# Substitutions in a minibinder against thiamine diphosphokinase

The target was thiamine diphosphokinase from Gammaproteobacteria.

Target sequence: MTHSSAILLLPGTLVMTERIAHFIKDRALVIAVDGGIEHAKTLNMTPDLWIGDFDSSSRDDQTFYHSIPHIVHPREKSEVDTELAISEAIRRGFNSIIMLGGMGGRLDHQMALLMLPLQYLTTHFIYSDGIQFLETLTDVPHTFPAQKGDLISILPLQNLTGVTLAGTKWPLQDADLNAGFGLSISNEAEETAIEASCQAGRGWLYHAPPPKTVA

Starting minibinder sequence: MDEILAFLAREFERAGNSRQARLMIRQLREAARGKGMSRRDRIEFIRFSVQVLRHEQARQRRRRR

Computed backbone of the complex, before any changes:
């Protein structure tokens, strides 16, 4: 079964990149959360739903987004709006959720997003600001584009069994990785496509271009 | 630091016979003999190997209960 993804546009920094284009091309649902609506123009999307305080939007945003169905929720509960968006995507049958934005600001909110795979055991999550990506490991091999030299890491949230990582300088083949060591398993892309899977347990695959350095 | 690579290969041998451990032993022995790895790649491979070794050692402790 080909997976269709739901995209959540969250408040926070987001950069349009070719890497984002790869992950969003097969989407079937777009939900904007609060000020995350501002990303819709950047990504050339029309959200299917907007959850949050509509009255706080700029006049230009209000004109552009007037026709979008709304679920209006008071701003003092912004974490509730993100949870409402996740619940709505799941209710509509999506098991793949791409969260764009949500980085920066309060650390406890970012931490809550990082822990979602422990609450939604069958949902595939991607979390990105357009430059850095976190993608849940599943028992179905997933391939994503990379460039030689990209940073690749695995971050267990639970003990992982049967981890496979291919296309990197140092592959993993049926590896067991323990949660709670405080250590990620750091690697680097060797090929232009990276494939990853995990037989059991929840964890993140991190990938990003290397930081630029001044000579 | 061929000596460090050889030491790590022996540590993986003690950690067990998992598929990952056998892969690491092969790669570490090749790196210890080969000349095609840059100094930077050698350092990063040692770091990767230490990280994997800690997980393999924890796996060994759990299996021997």
């Amino acid at each position: 079964m080909t997976h269709s993804s739901a995209i959540l546009l969250l408040p926070g920094t987001l950069v349009m990149t070719e890497r984002i284009a790869h992950f969003i091309k097969d989407r079937a649902l777009v939900i904007a959360v609060d000020g995350g609506i501002e990303h819709a123009k950047t990504l050339n999307m029309t959200p299917d739903l907007w959850i949050g305080d509509f009255d706080s939007s700029s006049r230009d945003d209000q004109t552009f987004y007037h026709s979008i169905p709304h679920i209006v929720h008071p701003r003092e509960k912004s974490e509730v709006d993100t949870e409402l968006a996740i619940s709505e995507a799941i209710r509509r049958g999506f098991n793949s959720i791409i969260m764009l934005g949500g980085m920066g600001g309060r650390l406890d909110h970012q931490m809550a997003l990082l822990m979602l795979p422990l609450q939604y055991l069958t949902t595939h999550f991607i979390y990105s600001d357009g430059i850095q990506f976190l993608e849940t490991l599943t028992d179905v091999p997933h391939t994503f584009p990379a460039q030689k030299g990209d940073l690749i890491s695995i971050l267990p949230l639970q003990n992982l069994t049967g981890v496979t990582l291919a296309g990197t300088k140092w592959p993993l083949q049926d590896a067991d990785l323990n949660a709670g060591f405080g250590l990620s398993i750091s690697n680097e892309a060797e090929e232009t496509a990276i494939e990853a899977s995990c037989q059991a347990g929840r964890g993140w695959l991190y990938h990003a271009p290397p930081p630029k350095t001044v000579a | 630091m061929d000596e460090i690579l050889a030491f790590l290969a022996r540590e993986f041998e003690r950690a067990g016979n998992s598929r990952q451990a056998r892969l690491m032993i092969r790669q570490l022995r090749e790196a210890a003999r080969g000349k095609g790895m840059s100094r930077r790649d050698r350092i990063e491979f040692i770091r990767f190997s230490v990280q994997v070794l800690r997980h393999e050692q924890a796996r060994q402790r759990r299996r021997r209960r």

All structures and outcomes below were predicted computationally, and none was measured in an experiment.

## Mutant 1: F45R

The predicted affinity of the F45R mutant, set against the starting design, came out behind. Phe45, in binder helix 3, had rested against target Trp170, whereas the arginine mutant could not be placed reliably on the target. A charged group probably made a poor replacement for that nonpolar contact. The starting design remained the current lead.

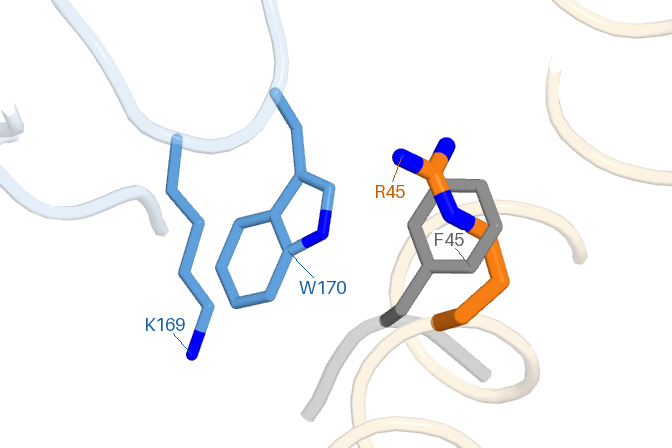
F45R beside target Lys169 and Trp170, with the old side chain gray, the new one orange and target residues blue. Here and below, any dashes link polar atoms that lie close in one sampled model; only those that persist from model to model count as bonds in the text.

## Mutant 2: F45L

F45L was classed as affinity-enhancing in the prediction. Leucine kept the contact with target Trp170, which binder loop residue Met37 now also reached, and binder Arg19 gained a hydrogen bond to target Gln173. The smaller hydrophobic side chain may have let the binder settle more closely around the indole ring. This mutant became the current lead.

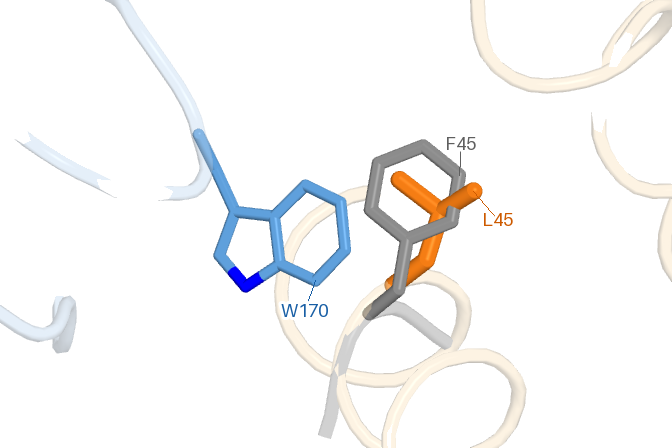
F45L beside target Trp170.

## Mutant 3: Q20L

With Q20L, the computed strength of binding shrank sharply. Gln20, in binder helix 2, had hydrogen-bonded to the backbone of target Pro171 and Gln173 while lying against Leu172 and Ala175. The mutant gave no dependable binding arrangement, plausibly because a leucine side chain cannot form hydrogen bonds. Gln20 was kept.

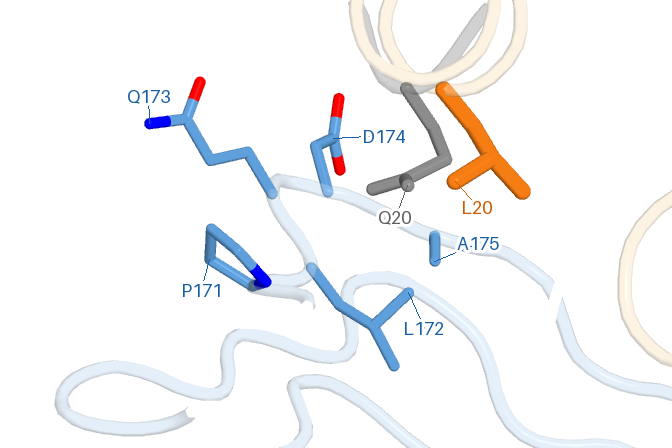
Q20L beside target Pro171 through Ala175.

## Mutant 4: E44D

E44D seemed to leave predicted affinity intact. Glu44, in binder helix 3, had formed a salt bridge with target Lys169, touched Trp170 and sat near the like-charged Glu188. The shorter aspartate kept the latter two neighbors and lost the salt bridge at little apparent cost. The current lead was unchanged.

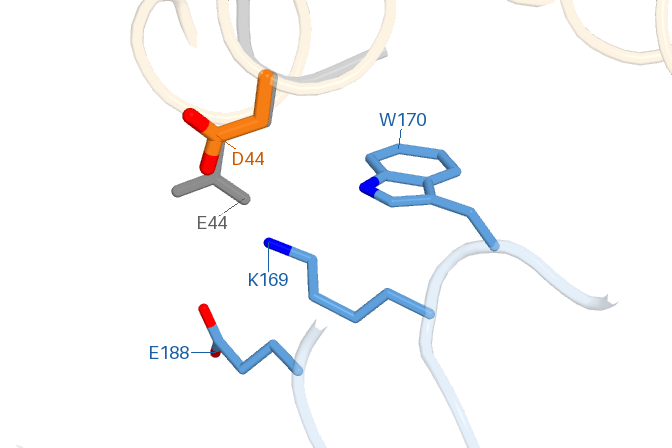
E44D beside target Lys169, Trp170 and Glu188.

## Mutant 5: R65Q

With R65Q made, the binder was expected to bind about equally well. Neither arginine nor glutamine held a lasting target contact from this loop position at the binder's C terminus, which fitted the neutral result. The substitution was not carried forward.

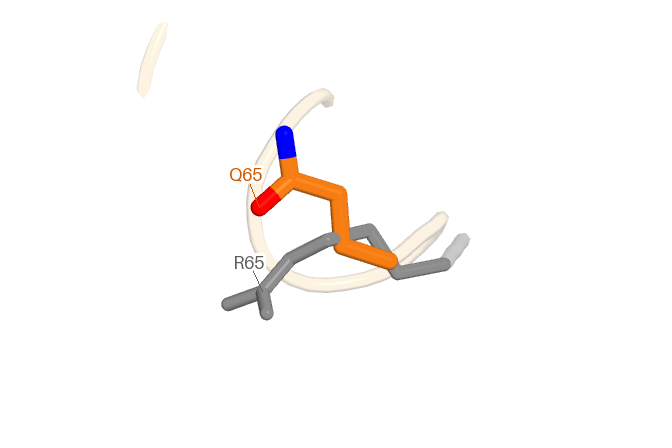
R65Q, with no target residue near enough to be drawn.

## Mutant 6: R40N and L45F

When R40N and L45F were introduced into helix 3, the predicted verdict was impairment. Binder Arg40 had formed a salt bridge with target Glu188, though close to the positive Lys169, and asparagine made no stable contact. Binder Phe45 still met target Trp170. Undoing the favorable F45L could account for the decline, so the effect of R40N remained unclear. Both were discarded.

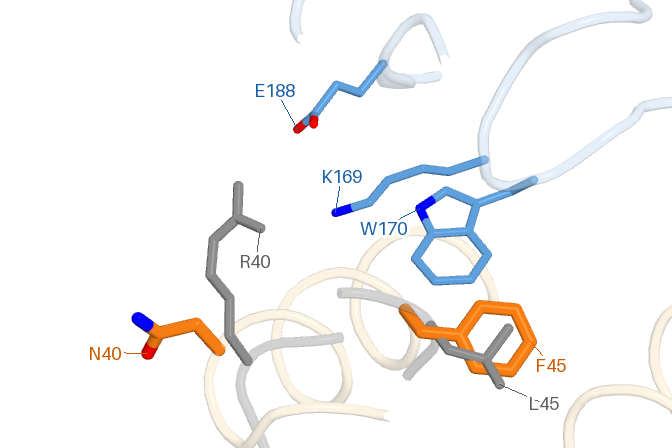
R40N and L45F beside target Lys169, Trp170 and Glu188.

## Mutant 7: Q20A and E44Q

The modelled affinity of the Q20A and E44Q mutant came out behind that of the current lead. Binder Ala20 touched target Ala175 and made a backbone-to-backbone hydrogen bond with Gln173, but lacked glutamine's bond to Pro171. Binder Gln44 stayed against target Trp170 and traded its salt bridge for hydrogen bonds to Lys169 and Glu188.

Elsewhere, binder Leu23 reached target Leu172, and binder Arg19 stopped packing against target Gln173. Losing the Gln20 side chain was a plausible cause, although the substitutions were not separated. Neither was kept.

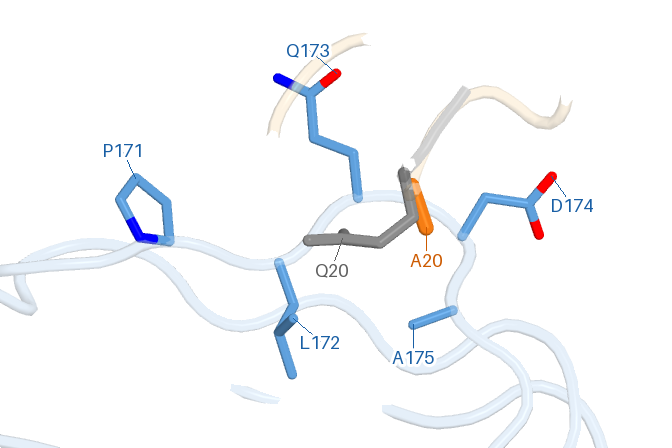
Q20A beside target Pro171 through Ala175.

## Mutant 8: L23R and H55Q

The L23R and H55Q pair was predicted to be strongly affinity-lowering. Leu23, in binder helix 2, had leaned on target Pro171 and Gln173. His55, in binder helix 3, had nestled among target Leu177, Asn178, Phe181 and Ile185, hydrogen-bonding to the Asn178 backbone. No trustworthy complex emerged for the mutant, and either the added charge or the lost ring could have been responsible. The current lead stood.

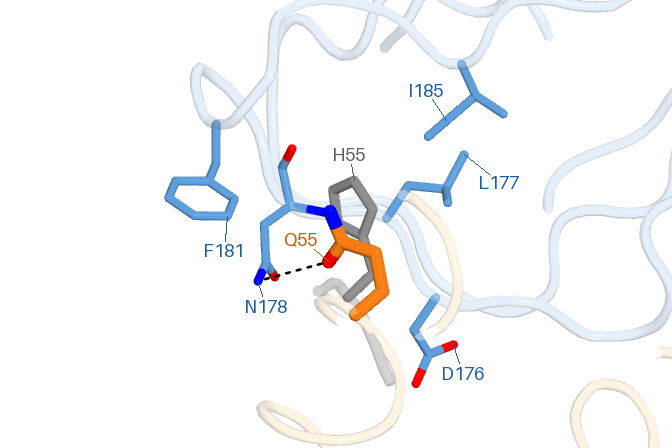
H55Q beside target Asp176, Leu177, Asn178, Phe181 and Ile185.

## Mutant 9: R54P and A58E

With R54P and A58E in helix 3, the predicted strength of binding grew. Binder Pro54 stayed against target Phe181 but lacked arginine's hydrogen bond to its backbone. Binder Glu58 lay against the same phenylalanine, where alanine had only grazed it and target Asn178. Binder His55 gained contact with target Asp176, while binder Gln20 and Gln51 lost hydrogen bonds to the target backbone at Pro171 and Ser184, respectively.

Fuller coverage of Phe181 may have helped, but the contacts did not fully explain the gain, especially as proline usually strains a helix. The double mutant became the current lead.

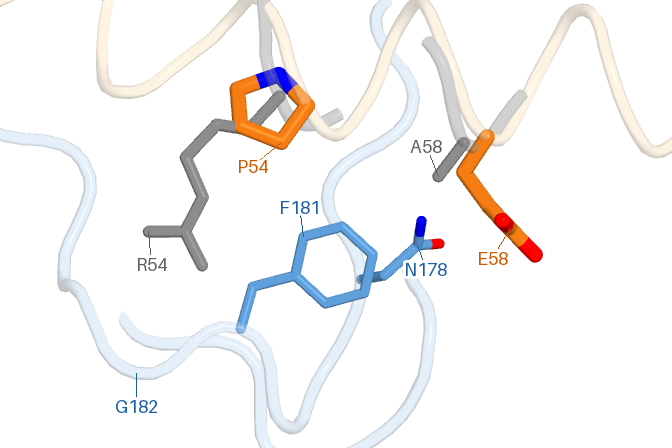
R54P and A58E beside target Asn178, Phe181 and Gly182.

## Mutant 10: Q20D and M37F

Q20D with M37F seemed to diminish predicted affinity greatly. Binder Asp20 still hydrogen-bonded to the target Gln173 backbone and touched Ala175, but no longer reached Leu172. Phe37, in the binder loop, met target Trp170 as methionine had, and binder His55 lost contact with target Asp176. A short, charged side chain may have suited position 20 poorly, though the bulkier Phe37 could also have contributed. Both were dropped.

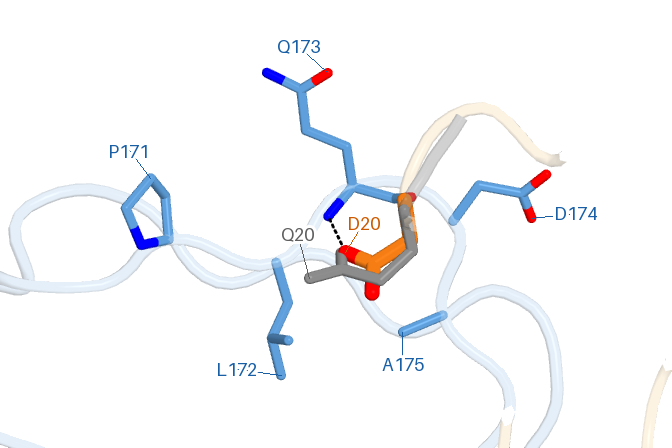
Q20D beside target Pro171 through Ala175.

## Mutant 11: E44D

With E44D made again, now alongside Pro54 and Glu58, the binder was expected to bind about as well as the current lead. This time aspartate preserved the salt bridge to target Lys169, along with the Trp170 contact and the proximity to Glu188. Binder Gln20 regained its hydrogen bond to target Pro171, while binder His55 lost contact with target Asp176. The current lead retained Glu44.

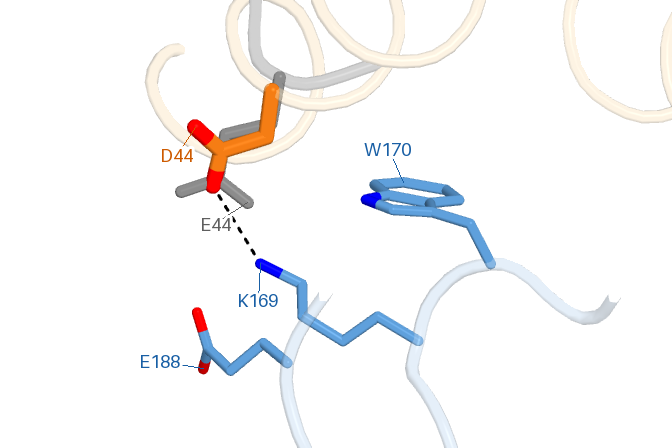
E44D among target Lys169, Trp170 and Glu188.

## Mutant 12: R40E, E44D and R65Q

When R40E, E44D and R65Q were introduced together, the computed verdict was improvement. Binder Asp44 kept glutamate's contacts and added a hydrogen bond to target Trp170, and binder Asp41 now packed against target Lys169. Binder positions 40 and 65 had no persistent target contact before or after.

E44D and R65Q had each been neutral alone, which suggested a role for R40E or for the combination. Reversing the charge at position 40 might have made this end of helix 3 more attractive to Lys169. All three entered the current lead.

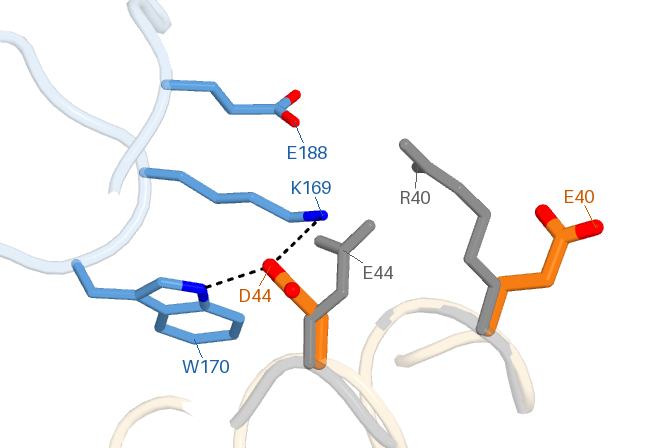
R40E and E44D beside target Lys169, Trp170 and Glu188.

## Mutant 13: Q27V, L45I and F48L

The predicted affinity of the Q27V, L45I and F48L mutant came out far behind that of the current lead. Gln27, in binder helix 2, had only brushed target Trp170 and Pro171. In helix 3, binder Leu45 and Phe48 had both pressed against target Trp170, with Phe48 also reaching target Leu172. The mutant's placement was uncertain, perhaps because this hydrophobic cluster had been reshaped too much. None of the three was kept.

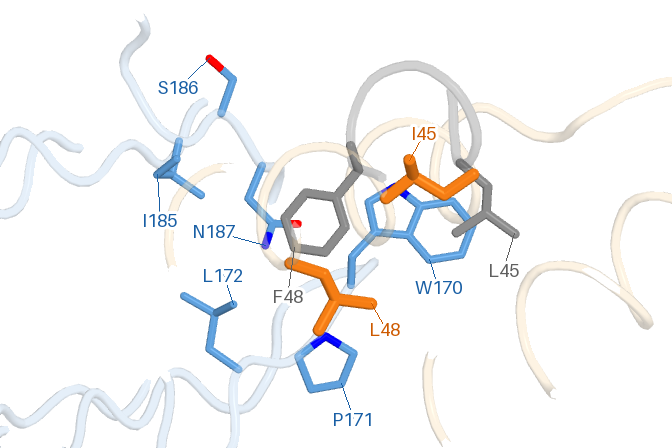
F48L and L45I laid onto the earlier design's pose, near target Trp170, Leu172 and Ile185.

## Mutant 14: E58R

E58R was classed as strongly affinity-lowering in the prediction. Both side chains lay against target Phe181 from binder helix 3, so the contacts did not explain the loss. One possibility was that another positive charge was unfavorable near the binder's arginine-rich C terminus. Glu58 stayed.

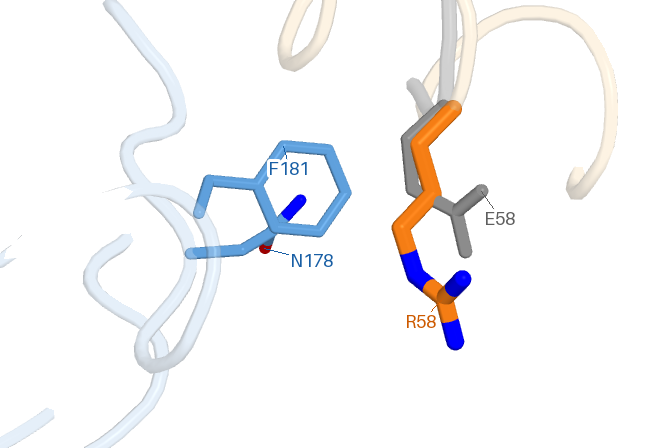
E58R beside target Asn178 and Phe181.

## Mutant 15: L45I and R47K

With L45I and R47K in helix 3, the modelled strength of binding shrank greatly. Binder Ile45 still touched target Trp170, but binder Met37 no longer did. Binder Arg47 had rested on target Ser186 and hydrogen-bonded to its backbone, whereas lysine held no steady contact. Either isoleucine's branching near the backbone or the missing guanidinium group could have mattered. The current lead was unchanged.

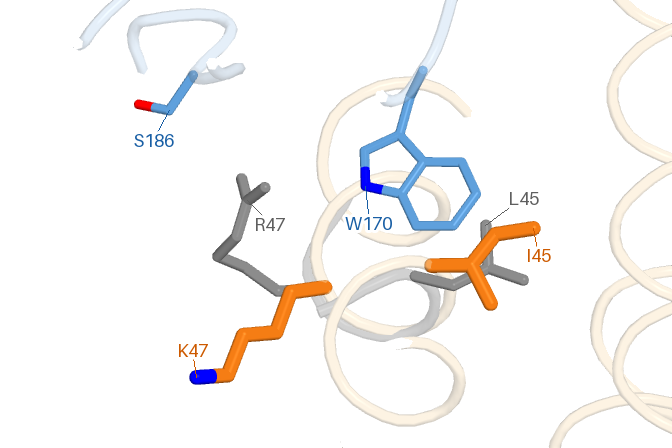
L45I and R47K beside target Trp170 and Ser186.

## Mutant 16: L23M and E58D

L23M with E58D seemed to diminish computed affinity sharply. In helix 2, binder Met23 kept leucine's contacts with target Pro171 and Gln173, while binder Arg19 lost its contact with target Asp174. In helix 3, binder Asp58 remained against target Phe181 and added a hydrogen bond to Asn178. These modest changes did not account for so large a drop. Neither substitution was kept.

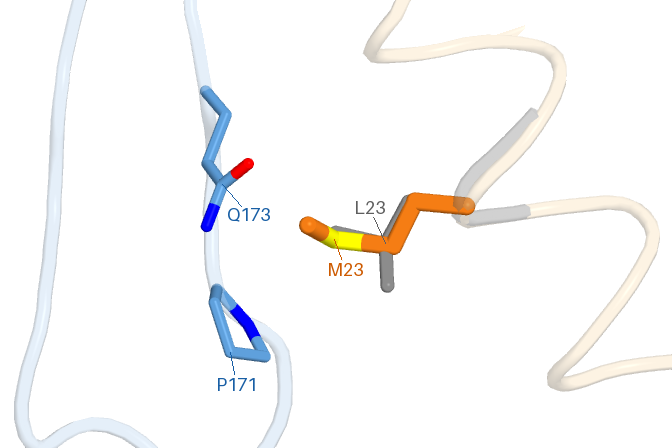
L23M beside target Pro171 and Gln173.

## Final design: R40E, E44D, F45L, R54P, A58E and R65Q

Mutant 12 was the best design overall. It had a confidently modelled interface and was predicted to bind far better than the starting design.

Final sequence: MDEILAFLAREFERAGNSRQARLMIRQLREAARGKGMSREDRIDLIRFSVQVLPHEQERQRRRRQ

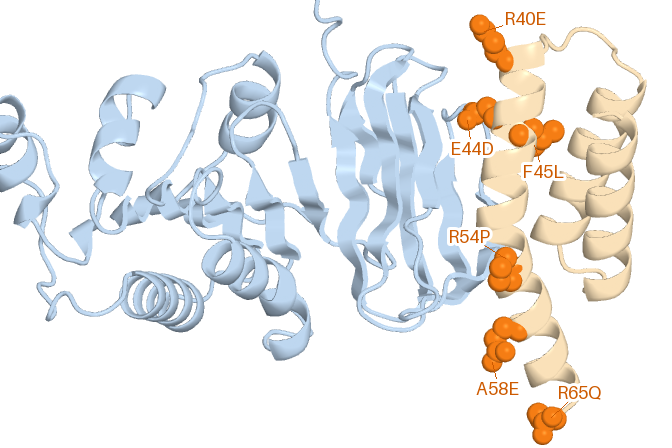
The final complex, with the target pale blue, the binder pale orange and side chains that differ from the start as orange spheres.

## What the predictions favored

Around target Trp170, the predictions favored a hydrophobic cluster of binder Met37, Leu45 and Phe48. At position 45, leucine did better than phenylalanine, arginine did worse, and isoleucine appeared only in unfavorable combinations. Nearby, the acidic binder residues Asp41 and Asp44 paired with target Lys169.

Along target Pro171 to Ala175, the favored residues were binder Arg19, Gln20 and Leu23. Glutamine offered both packing and hydrogen bonding to the target backbone, and every mutant that replaced it fared worse, although only Q20L was tested alone.

On helix 3, binder Arg47, Gln51 and His55 supplied hydrogen bonds to the target backbone. Binder Arg59 paired with target Asp174 and Asp176, and binder Arg62 bonded to target Asn178. Binder Pro54, His55 and Glu58 covered target Phe181, though Pro54 and Glu58 were only introduced together.

Overall, the predictions favored keeping the nonpolar cover on Trp170 and the polar side chains that reached the target backbone, while avoiding leucine at binder position 20 and arginine at positions 45 and 58.